The target was the recombinase RecA from Thalassospira, of which the sequence used here may represent a single domain. Its binding site combined short stretches of strand with neighbouring loops, and the binder was an antibody Fv.

Target sequence: MKNYIQAGSSLLFVNATGATIASGSPVVVGSQIGVAAVDIADGESGTVQMCDVFSLPKSAGSAIVQGDAVIFDVAASAFVPSSEAPAEGDIVGACTAWEAAESAATSVVVKINTGVGTVTPA

Starting Fv: VH: QVQLVQSGAEVKKPGASVKVSCKASGYTFTRYYINWVRQAPGQGLEWMGDIDAKDGDTQYDKKFQGRVTMTRDTSISTAYMELSRLRSDDTAVYYCARSRPLLPGFHYMSVWGQGTTVTVSS VL: DIQMTQSPSFLSASVGDRVTITCRASQGISNGLAWYQQKPEKAPKRLIYAASTLASGVPSRFSGSGSGTEFTLTISSLQPEDFATYYCQQGYSDTLTFGQGTKLEIK

Here is the predicted structure of the unmutated complex.
């Protein structure tokens, strides 16, 4: 095959945030959610994982049921249940809760990019 | 409908204080920042500061540090800007505008209030 | 503090013209730039954010480009309702700043 490039499990991400992205952090890539495989300094490139299951930040206050189409709250850099009203910039429909998480939990186990995702408009 | 509705025009004497309100409706108030921007007659836009509606954390432009106080009341979805020790060159239209950090964490003002004219005259 | 410099400060053009306004940052701001339109006696309206993303409801004749320190707003075919002042704004820093504005008059 002349058009094969690579396996689609990771991509090279250029960090333009002005701060270091810590290894294991969620990273928004268009309408999808990646996980930084290494620390990525501002202005540098680094590998971001684009599939599989990770324990990622969750906002406290609402429970997440297994299989929920969790929303990524872009301002908090954390997941909330699909029952939340998305705000501007939030990623909807990209990720699925792999396990339930209690209301007070600050992390949730998520399978990333199980859907295409959409970026919530203003 | 998302909207920000500001309090009415104010006429003040030099040395007084003014407090402008900005009532939000049609969205989840605590998920956004409220920015305050002023515009003197015939002049450009000048950012004064912002407040995180969730926790009340503020950032002020250096020019206004020590004279401006930004607050909010989440129970009535309202932000406030108070400017003290008014001078004639504080005569301007004062706007509130909401923002959220968007990828990769940058702020842009999506919805603006109608503006509040503050006139400072001897 | 990041200074934003617009050029030109004043622009006169005819209906149907292609108009370009530029904005320069005093340091690199990645794509952290928005463009606003302000008509007389009205609040500003966001046209473009993230340098090139068109805000909802904004006509497609508006476009933005650039990154780093140099940015442009283009109106591909000027309409009578485009008479306004245009501002750029950097959203990169914790303290936001606006350009000084570009007043666009239509002949």
């Amino acid at each position: 095959m002349k058009n094969y490039i690579q396996a689609g499990s990771s991509l090279l991400f250029v960090n333009a945030t002005g701060a270091t992205i810590a290894s294991g952090s969620p990273v928004v890539v268009g309408s999808q959610i990646g996980v930084a495989a290494v620390d990525i300094a501002d202005g540098e490139s680094g590998t971001v994982q684009m599939c599989d299951v990770f324990s990622l930040p969750k906002s406290a206050g609402s429970a997440i049921v297994q299989g929920d189409a969790v929303i990524f709250d872009v301002a908090a850099s954390a997941f909330v249940p699909s029952s939340e009203a998305p705000a501007e910039g939030d990623i909807v429909g990209a990720c699925t809760a792999w396990e339930a998480a209690e209301s007070a939990a600050t992390s949730v186990v998520v399978k990333i990019n199980t859907g295409v995702g959409t970026v919530t408009p203003a | 409908q998302v909207q920000l509705v500001q309090s009415g025009a104010e006429v003040k004497k030099p040395g007084a204080s003014v407090k402008v309100s900005c009532k939000a409706s049609g969205y989840t108030f605590t998920r956004y920042y409220i920015n305050w921007v002023r515009q003197a007659p015939g002049q450009g836009l000048e950012w004064m500061g912002d407040i995180d509606a969730k926790d009340g954390d503020t950032q002020y432009d250096k020019k206004f540090q020590g004279r401006v106080t930004m607050t909010r009341d989440t129970s009535i979805s309202t932000a406030y800007m108070e400017l003290s020790r008014l001078r004639s060159d504080d005569t301007a239209v004062y706007y509130c505008a909401r923002s959220r950090p968007l990828l990769p964490g940058f702020h842009y003002m999506s919805v603006w209030g109608q503006g509040t004219t503050v006139t400072v005259s001897s | 503090d990041i200074q934003m410099t617009q050029s030109p400060s004043f622009l006169s053009a005819s209906v149907g013209d292609r108009v370009t306004i530029t904005c320069r940052a005093s340091q690199g701001i990645s794509n952290g730039l928005a463009w606003y339109q302000q008509k007389p006696e009205k609040a500003p309206k966001r046209l473009i954010y993230a340098a090139s993303t068109l805000a909802s409801g904004v006509p497609s004749r508006f476009s933005g480009s650039g990154s780093g320190t140099e940015f442009t707003l283009t109106i591909s075919s000027l309409q009578p309702e485009d008479f306004a002042t245009y501002y750029c704004q950097q959203g990169y820093s914790d303290t936001l700043t606006f350009g000084q504005g570009t007043k666009l008059e239509i002949k």

All structures, and all verdicts on whether binding rose, fell or held, were computed rather than measured. Binder residues carry H: or L: for the heavy or light chain, and target residues have no prefix. Numbering runs sequentially along each chain.

The site had an acidic part, formed by D73, E88 and D90, and an uncharged part around A16, T17 and V28. In the starting model, H:R31 of CDR-H1 and H:R100 of CDR-H3 each formed salt bridges with D73 and D90. E88 paired with the framework residue L:R46 and made hydrogen bonds with H:S110 and, through its backbone, with H:Y32 and H:R100. Each variant was built on and compared with the incumbent, the best design up to that point.

## Variant 1: H:R100Y

The binder bearing H:R100Y was predicted to engage the target far less tightly than the starting design. Besides pairing with the aspartates, the arginine had rested against A87 and E88. With tyrosine, no reliable binding pose emerged, probably because a neutral ring cannot replace a positive guanidinium group beside carboxylates.

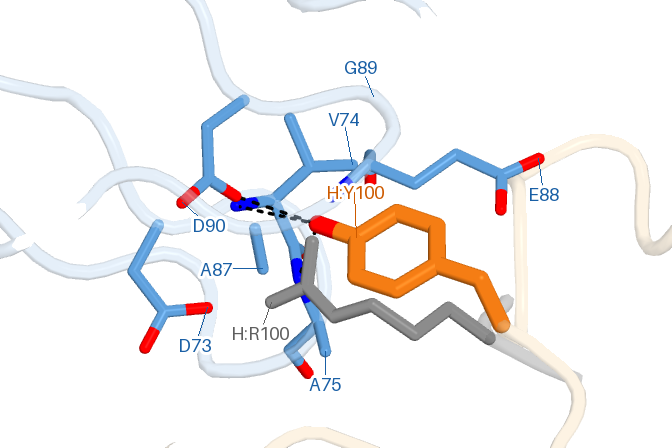
H:R100Y is shown with the old side chain in gray, the new one in orange and target residues, including D73, E88 and D90, in blue. Each close-up shows one of several predicted models, with close polar atoms joined by dashes; some don't hold up in repeat predictions, and the text doesn't count them.

## Variant 2: H:L102T

For H:L102T, computed binding was much lower. This CDR-H3 leucine had lain against E88, and the threonine variant could not be placed with confidence. A short side chain that branches next to the backbone may have disturbed the loop's shape, although the contacts alone did not establish this.

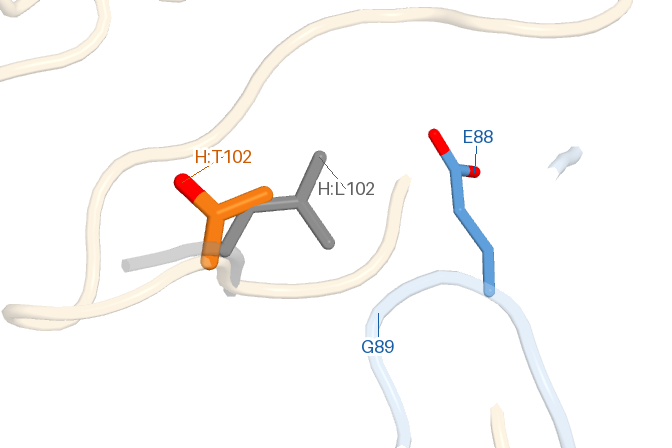
H:L102T is overlaid on the incumbent's pose beside E88 and G89.

## Variant 3: H:Y32K/H:R100F/H:P104L

By the model's reckoning, H:Y32K/H:R100F/H:P104L was a far weaker binder than the incumbent. It removed the CDR-H1 ring lying on A87 and E88, the charge facing D73 and D90, and the CDR-H3 proline touching T17. Its pose was uncertain. Losing H:R100 may have sufficed, as in variant 1, but the effects could not be separated.

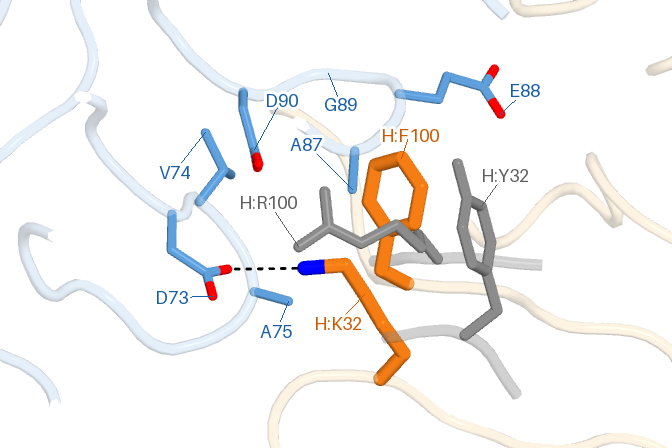
H:R100F and H:Y32K appear with D73, A87, E88 and D90.

## Variant 4: H:Y32D/H:P101W/H:S110Y

With H:Y32D/H:P101W/H:S110Y, the Fv was expected to hold the target far less tightly. No dependable complex was found. Aspartate plausibly brought repulsion where tyrosine had contacted E88, while large rings in CDR-H3 may have crowded the places where H:P101 met A75 and H:S110 met E88.

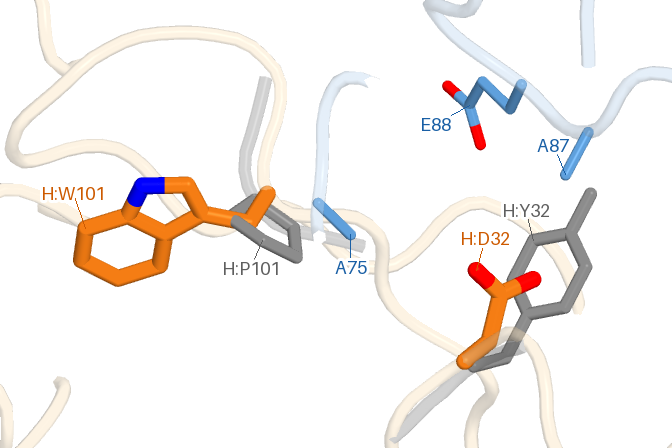
H:Y32D and H:P101W are superimposed on the incumbent's pose near A75, A87 and E88.

## Variant 5: H:R98Y/H:R100Y/H:L103M

Predicted binding fell sharply for H:R98Y/H:R100Y/H:L103M. Within CDR-H3, H:R98 had only grazed A122, and H:L103 had leaned on V28. The variant had no trustworthy pose, and because H:R100Y was damaging alone, it revealed little about the other substitutions.

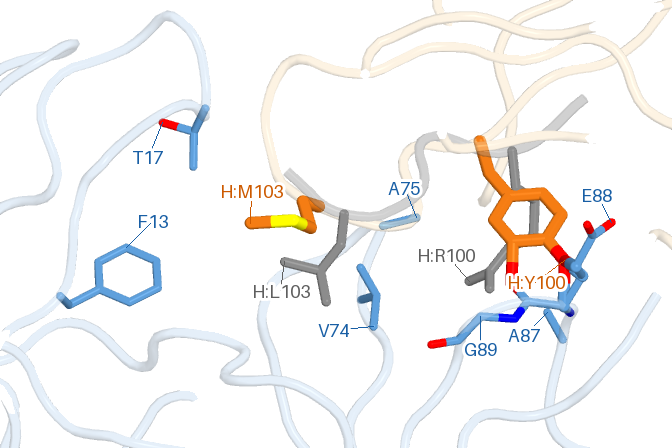
H:R100Y and H:L103M are drawn with T17, A75, A87 and E88.

## Variant 6: H:F106Y

The model rated H:F106Y about as good a binder as the incumbent. The CDR-H3 phenylalanine had brushed A16 and T17, whereas tyrosine settled against T17 and hydrogen-bonded to the A16 backbone. The cost of taking its hydroxyl out of water may have cancelled the gain. The substitution was not retained.

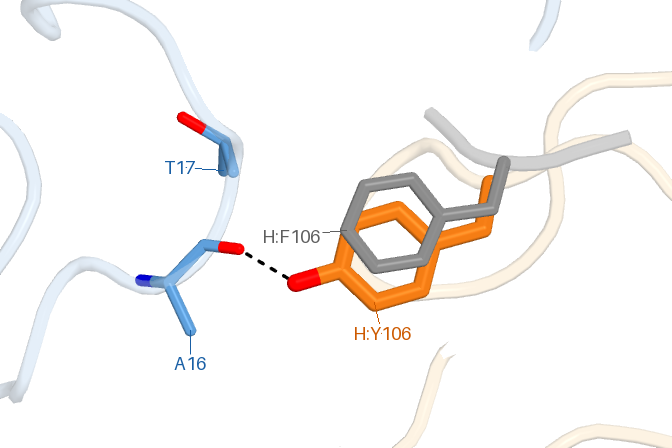
H:F106Y is seen beside A16 and T17.

## Variant 7: H:R31G/L:S30R/L:Y92I

The Fv carrying H:R31G/L:S30R/L:Y92I was predicted to bind far less tightly. Its placement was unresolved. Glycine removed a side chain that had paired with D73 and D90, bonded to the A85 backbone and contacted A87. L:S30 in CDR-L1 and L:Y92 in CDR-L3 had scarcely reached the target, so the lost arginine was the likeliest cause, though it was not tested alone.

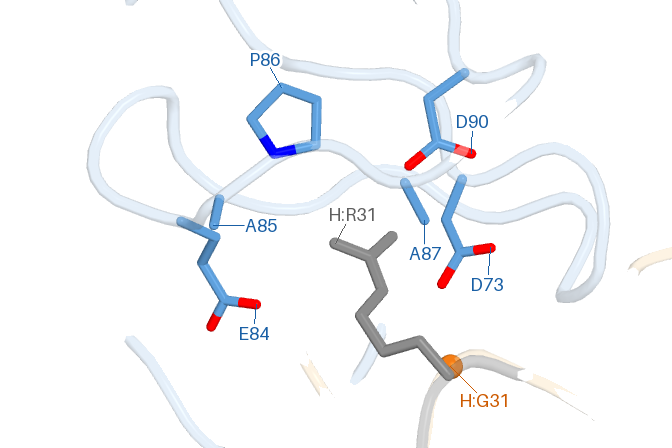
H:R31G is shown with D73, A85, A87 and D90.

## Variant 8: H:R100F/H:P101V/L:S30V

For H:R100F/H:P101V/L:S30V, modelled binding was far lower. No convincing pose remained. An aromatic ring again displaced the arginine facing the aspartates, which offered a likely explanation. Any further cost of replacing the proline on A75 or the serine near A16 could not be distinguished.

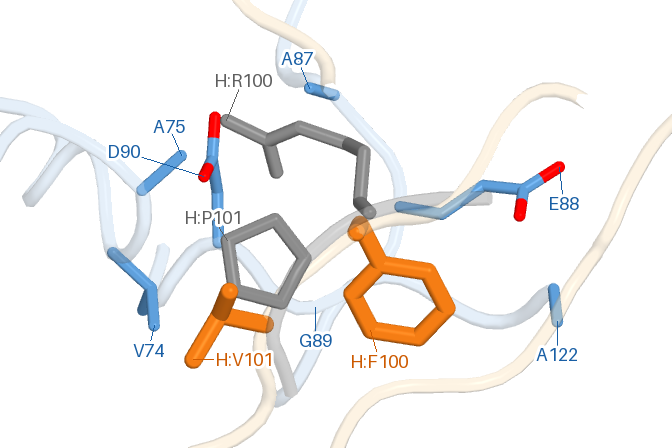
H:R100F and H:P101V appear near A75, E88 and D90.

## Variant 9: H:L102K

H:L102K was computed to bind about as well as the incumbent and was not adopted. Lysine gave up the leucine's contact with E88 and found no lasting partner. The pose shifted: H:R98 formed a salt bridge with E88, H:R31 pressed against D73 and L:Y49 bonded to the A122 backbone, while H:L103 left V28. These changes apparently balanced. Leucine was thus replaceable, suggesting that threonine's shape had been the difficulty in variant 2.

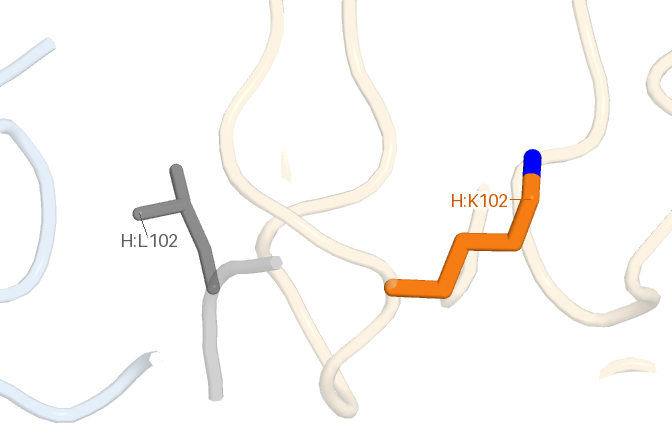
H:L102K is shown with the earlier binder laid onto the new pose and no target residue close enough to draw.

## Variant 10: H:F106I

The binder bearing H:F106I was predicted to engage the target about as tightly as the incumbent. Isoleucine kept only a glancing contact with T17. Elsewhere, L:S30 gained a hydrogen bond to the A16 backbone and H:L103 lost contact with V28, perhaps an even exchange. The incumbent stayed.

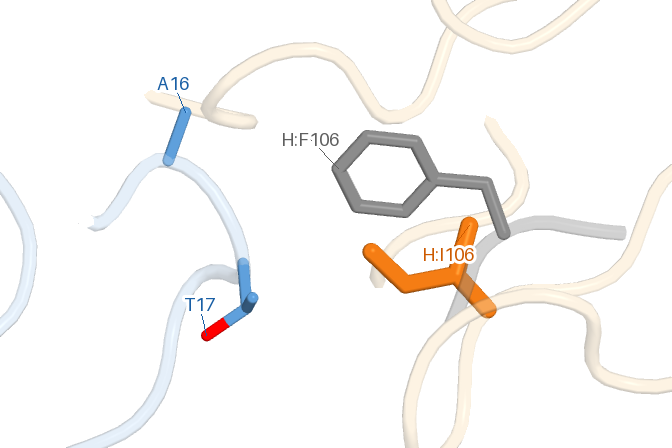
H:F106I is drawn beside A16 and T17.

## Variant 11: H:R98W/H:L102R/H:P104K

For H:R98W/H:L102R/H:P104K, computed binding dropped steeply. The original residues had lain near A122, against E88 and against T17, respectively, and their replacements could not be reliably positioned. Extra positive charge did not ensure binding to this acidic site, possibly because the substitutions reshaped CDR-H3.

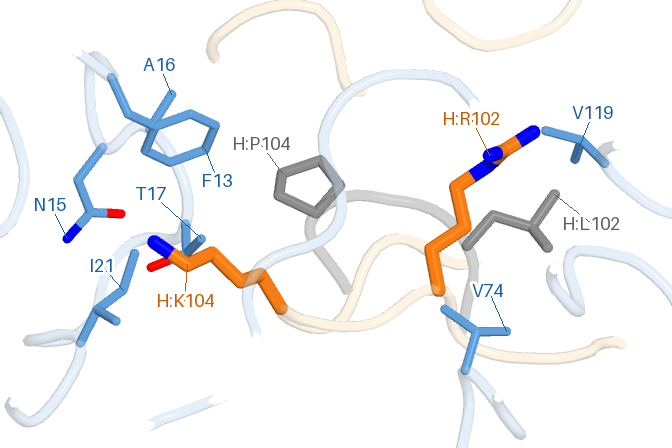
H:L102R and H:P104K are overlaid on the incumbent's pose with A16, T17, I21 and V74.

## Variant 12: H:T28N/H:L103Y/L:L96W

By the model's reckoning, H:T28N/H:L103Y/L:L96W was a far stronger binder, and it became the incumbent. Where leucine had touched V28, H:Y103 covered V27 as well, and L:S30 gained a hydrogen bond to the A16 backbone. A broad ring suits such a nonpolar stretch of strand, making the tyrosine a plausible contributor. However, H:N28 in CDR-H1 and L:W96 in CDR-L3, which like their predecessors made no persistent target contact, could have helped indirectly.

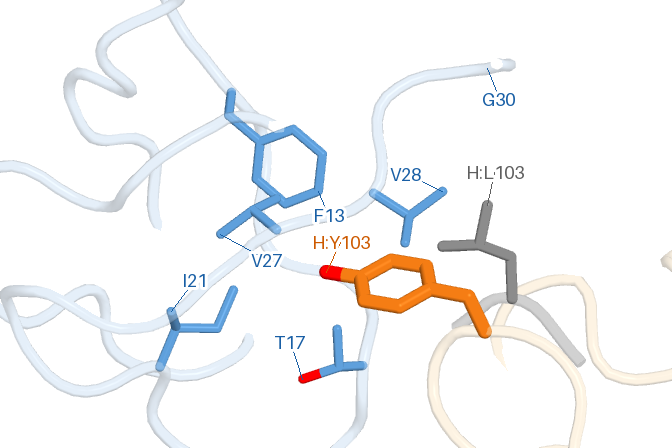
H:L103Y is shown with T17, I21, V27 and V28.

## Variant 13: H:R98I

With H:R98I, the Fv was expected to bind less tightly than the new incumbent. Arginine had skimmed E88 and A122, whereas isoleucine held neither, and the packing of H:R100 moved from A75 to E88. H:R98 may therefore have supported the loop or supplied useful charge near E88.

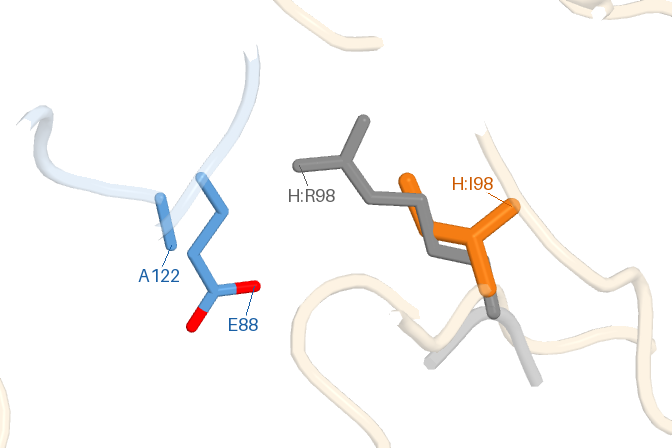
H:R98I appears with E88 and A122.

## Variant 14: H:L102K/H:Y103I/H:S110L

Predicted binding was much lower for H:L102K/H:Y103I/H:S110L. The variant lacked the ring over V27 and V28 and the hydroxyl bonded to E88, and it had no well-defined pose. Since H:L102K had been tolerated in the starting design, suspicion fell on the other substitutions or on the combination.

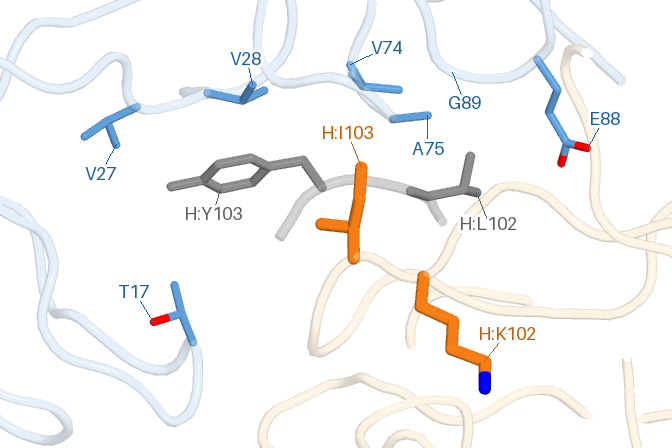
H:Y103I and H:L102K are superimposed on the incumbent's pose near V27, V28 and E88.

## Variant 15: H:Y32Q/H:L102Y/H:S110I

The model judged H:Y32Q/H:L102Y/H:S110I a far weaker binder than the incumbent. Every replaced residue had contacted E88, and no credible pose survived. Disruption of the glutamate's surroundings was a reasonable inference, although no single substitution could be blamed.

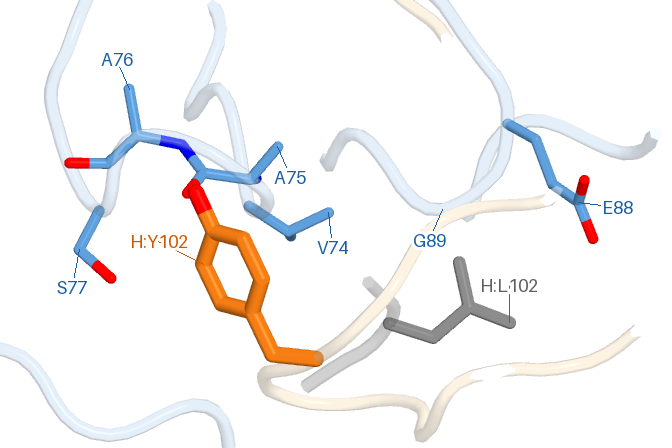
H:L102Y is laid onto the incumbent's pose with V74, A75 and E88.

## Variant 16: H:R98Y

The binder bearing H:R98Y was predicted to engage the target far less tightly. Tyrosine lost the arginine's faint contacts with E88 and A122. In addition, H:Y32 no longer packed against E88, nor H:R100 against A75. As with isoleucine, the effects spread to other residues, consistent with a supporting role for H:R98.

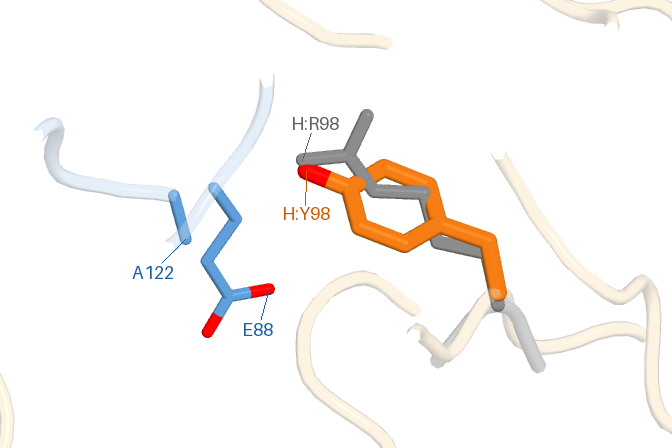
H:R98Y is drawn with E88 and A122.

## Variant 17: L:N31Y

For L:N31Y, computed binding was higher, and the substitution was kept. The CDR-L1 asparagine had made no sustained contact, whereas tyrosine lay against A16. The larger side chain probably spanned a gap at the interface's edge, offering its ring to the small nonpolar alanine.

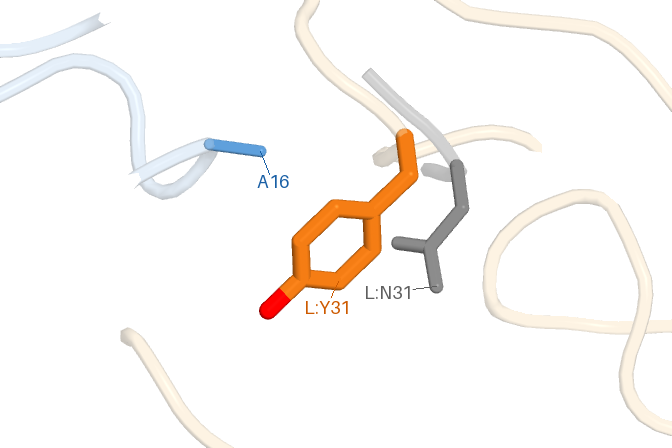
L:N31Y is shown beside A16.

## The resulting design

The best design overall was H:T28N/H:L103Y/L:N31Y/L:L96W. It was predicted to bind far better than the starting Fv, and its interface was modelled with confidence.

Final Fv: VH: QVQLVQSGAEVKKPGASVKVSCKASGYNFTRYYINWVRQAPGQGLEWMGDIDAKDGDTQYDKKFQGRVTMTRDTSISTAYMELSRLRSDDTAVYYCARSRPLYPGFHYMSVWGQGTTVTVSS VL: DIQMTQSPSFLSASVGDRVTITCRASQGISYGLAWYQQKPEKAPKRLIYAASTLASGVPSRFSGSGSGTEFTLTISSLQPEDFATYYCQQGYSDTWTFGQGTKLEIK

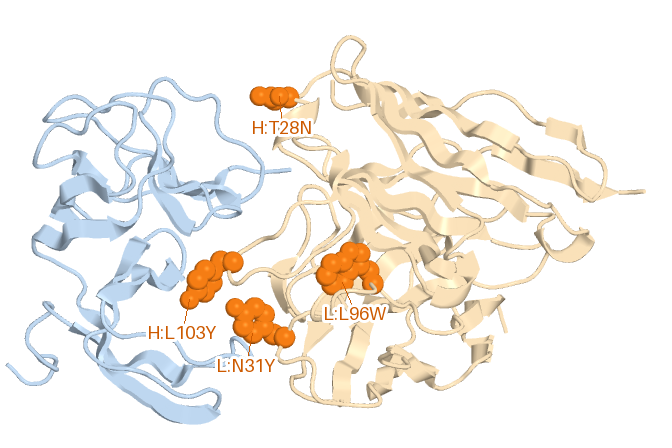
The whole final complex shows the target in pale blue, the binder in pale orange and the side chains that differ from the start as orange spheres.

The predictions favored arginines at H:31 and H:100 to meet D73 and D90, with the more direct evidence at H:100. They also favored keeping H:Y32, H:S110 and L:R46 around E88, with H:R98 in apparent support. Leucine or lysine served at H:102. The prolines at H:101 and H:104 stayed against A75 and T17, although neither was tested alone.

Predicted gains came with aromatic rings on the uncharged part of the site: L:Y31 on A16, and H:Y103, introduced together with H:N28 and L:W96, which finally contacted T17, V27 and V28. Tyrosine or isoleucine at H:106 made little difference. The predictions argued against neutral replacements for the heavy-chain arginines at this interface, threonine at H:102, and changing several of the residues around E88 at once.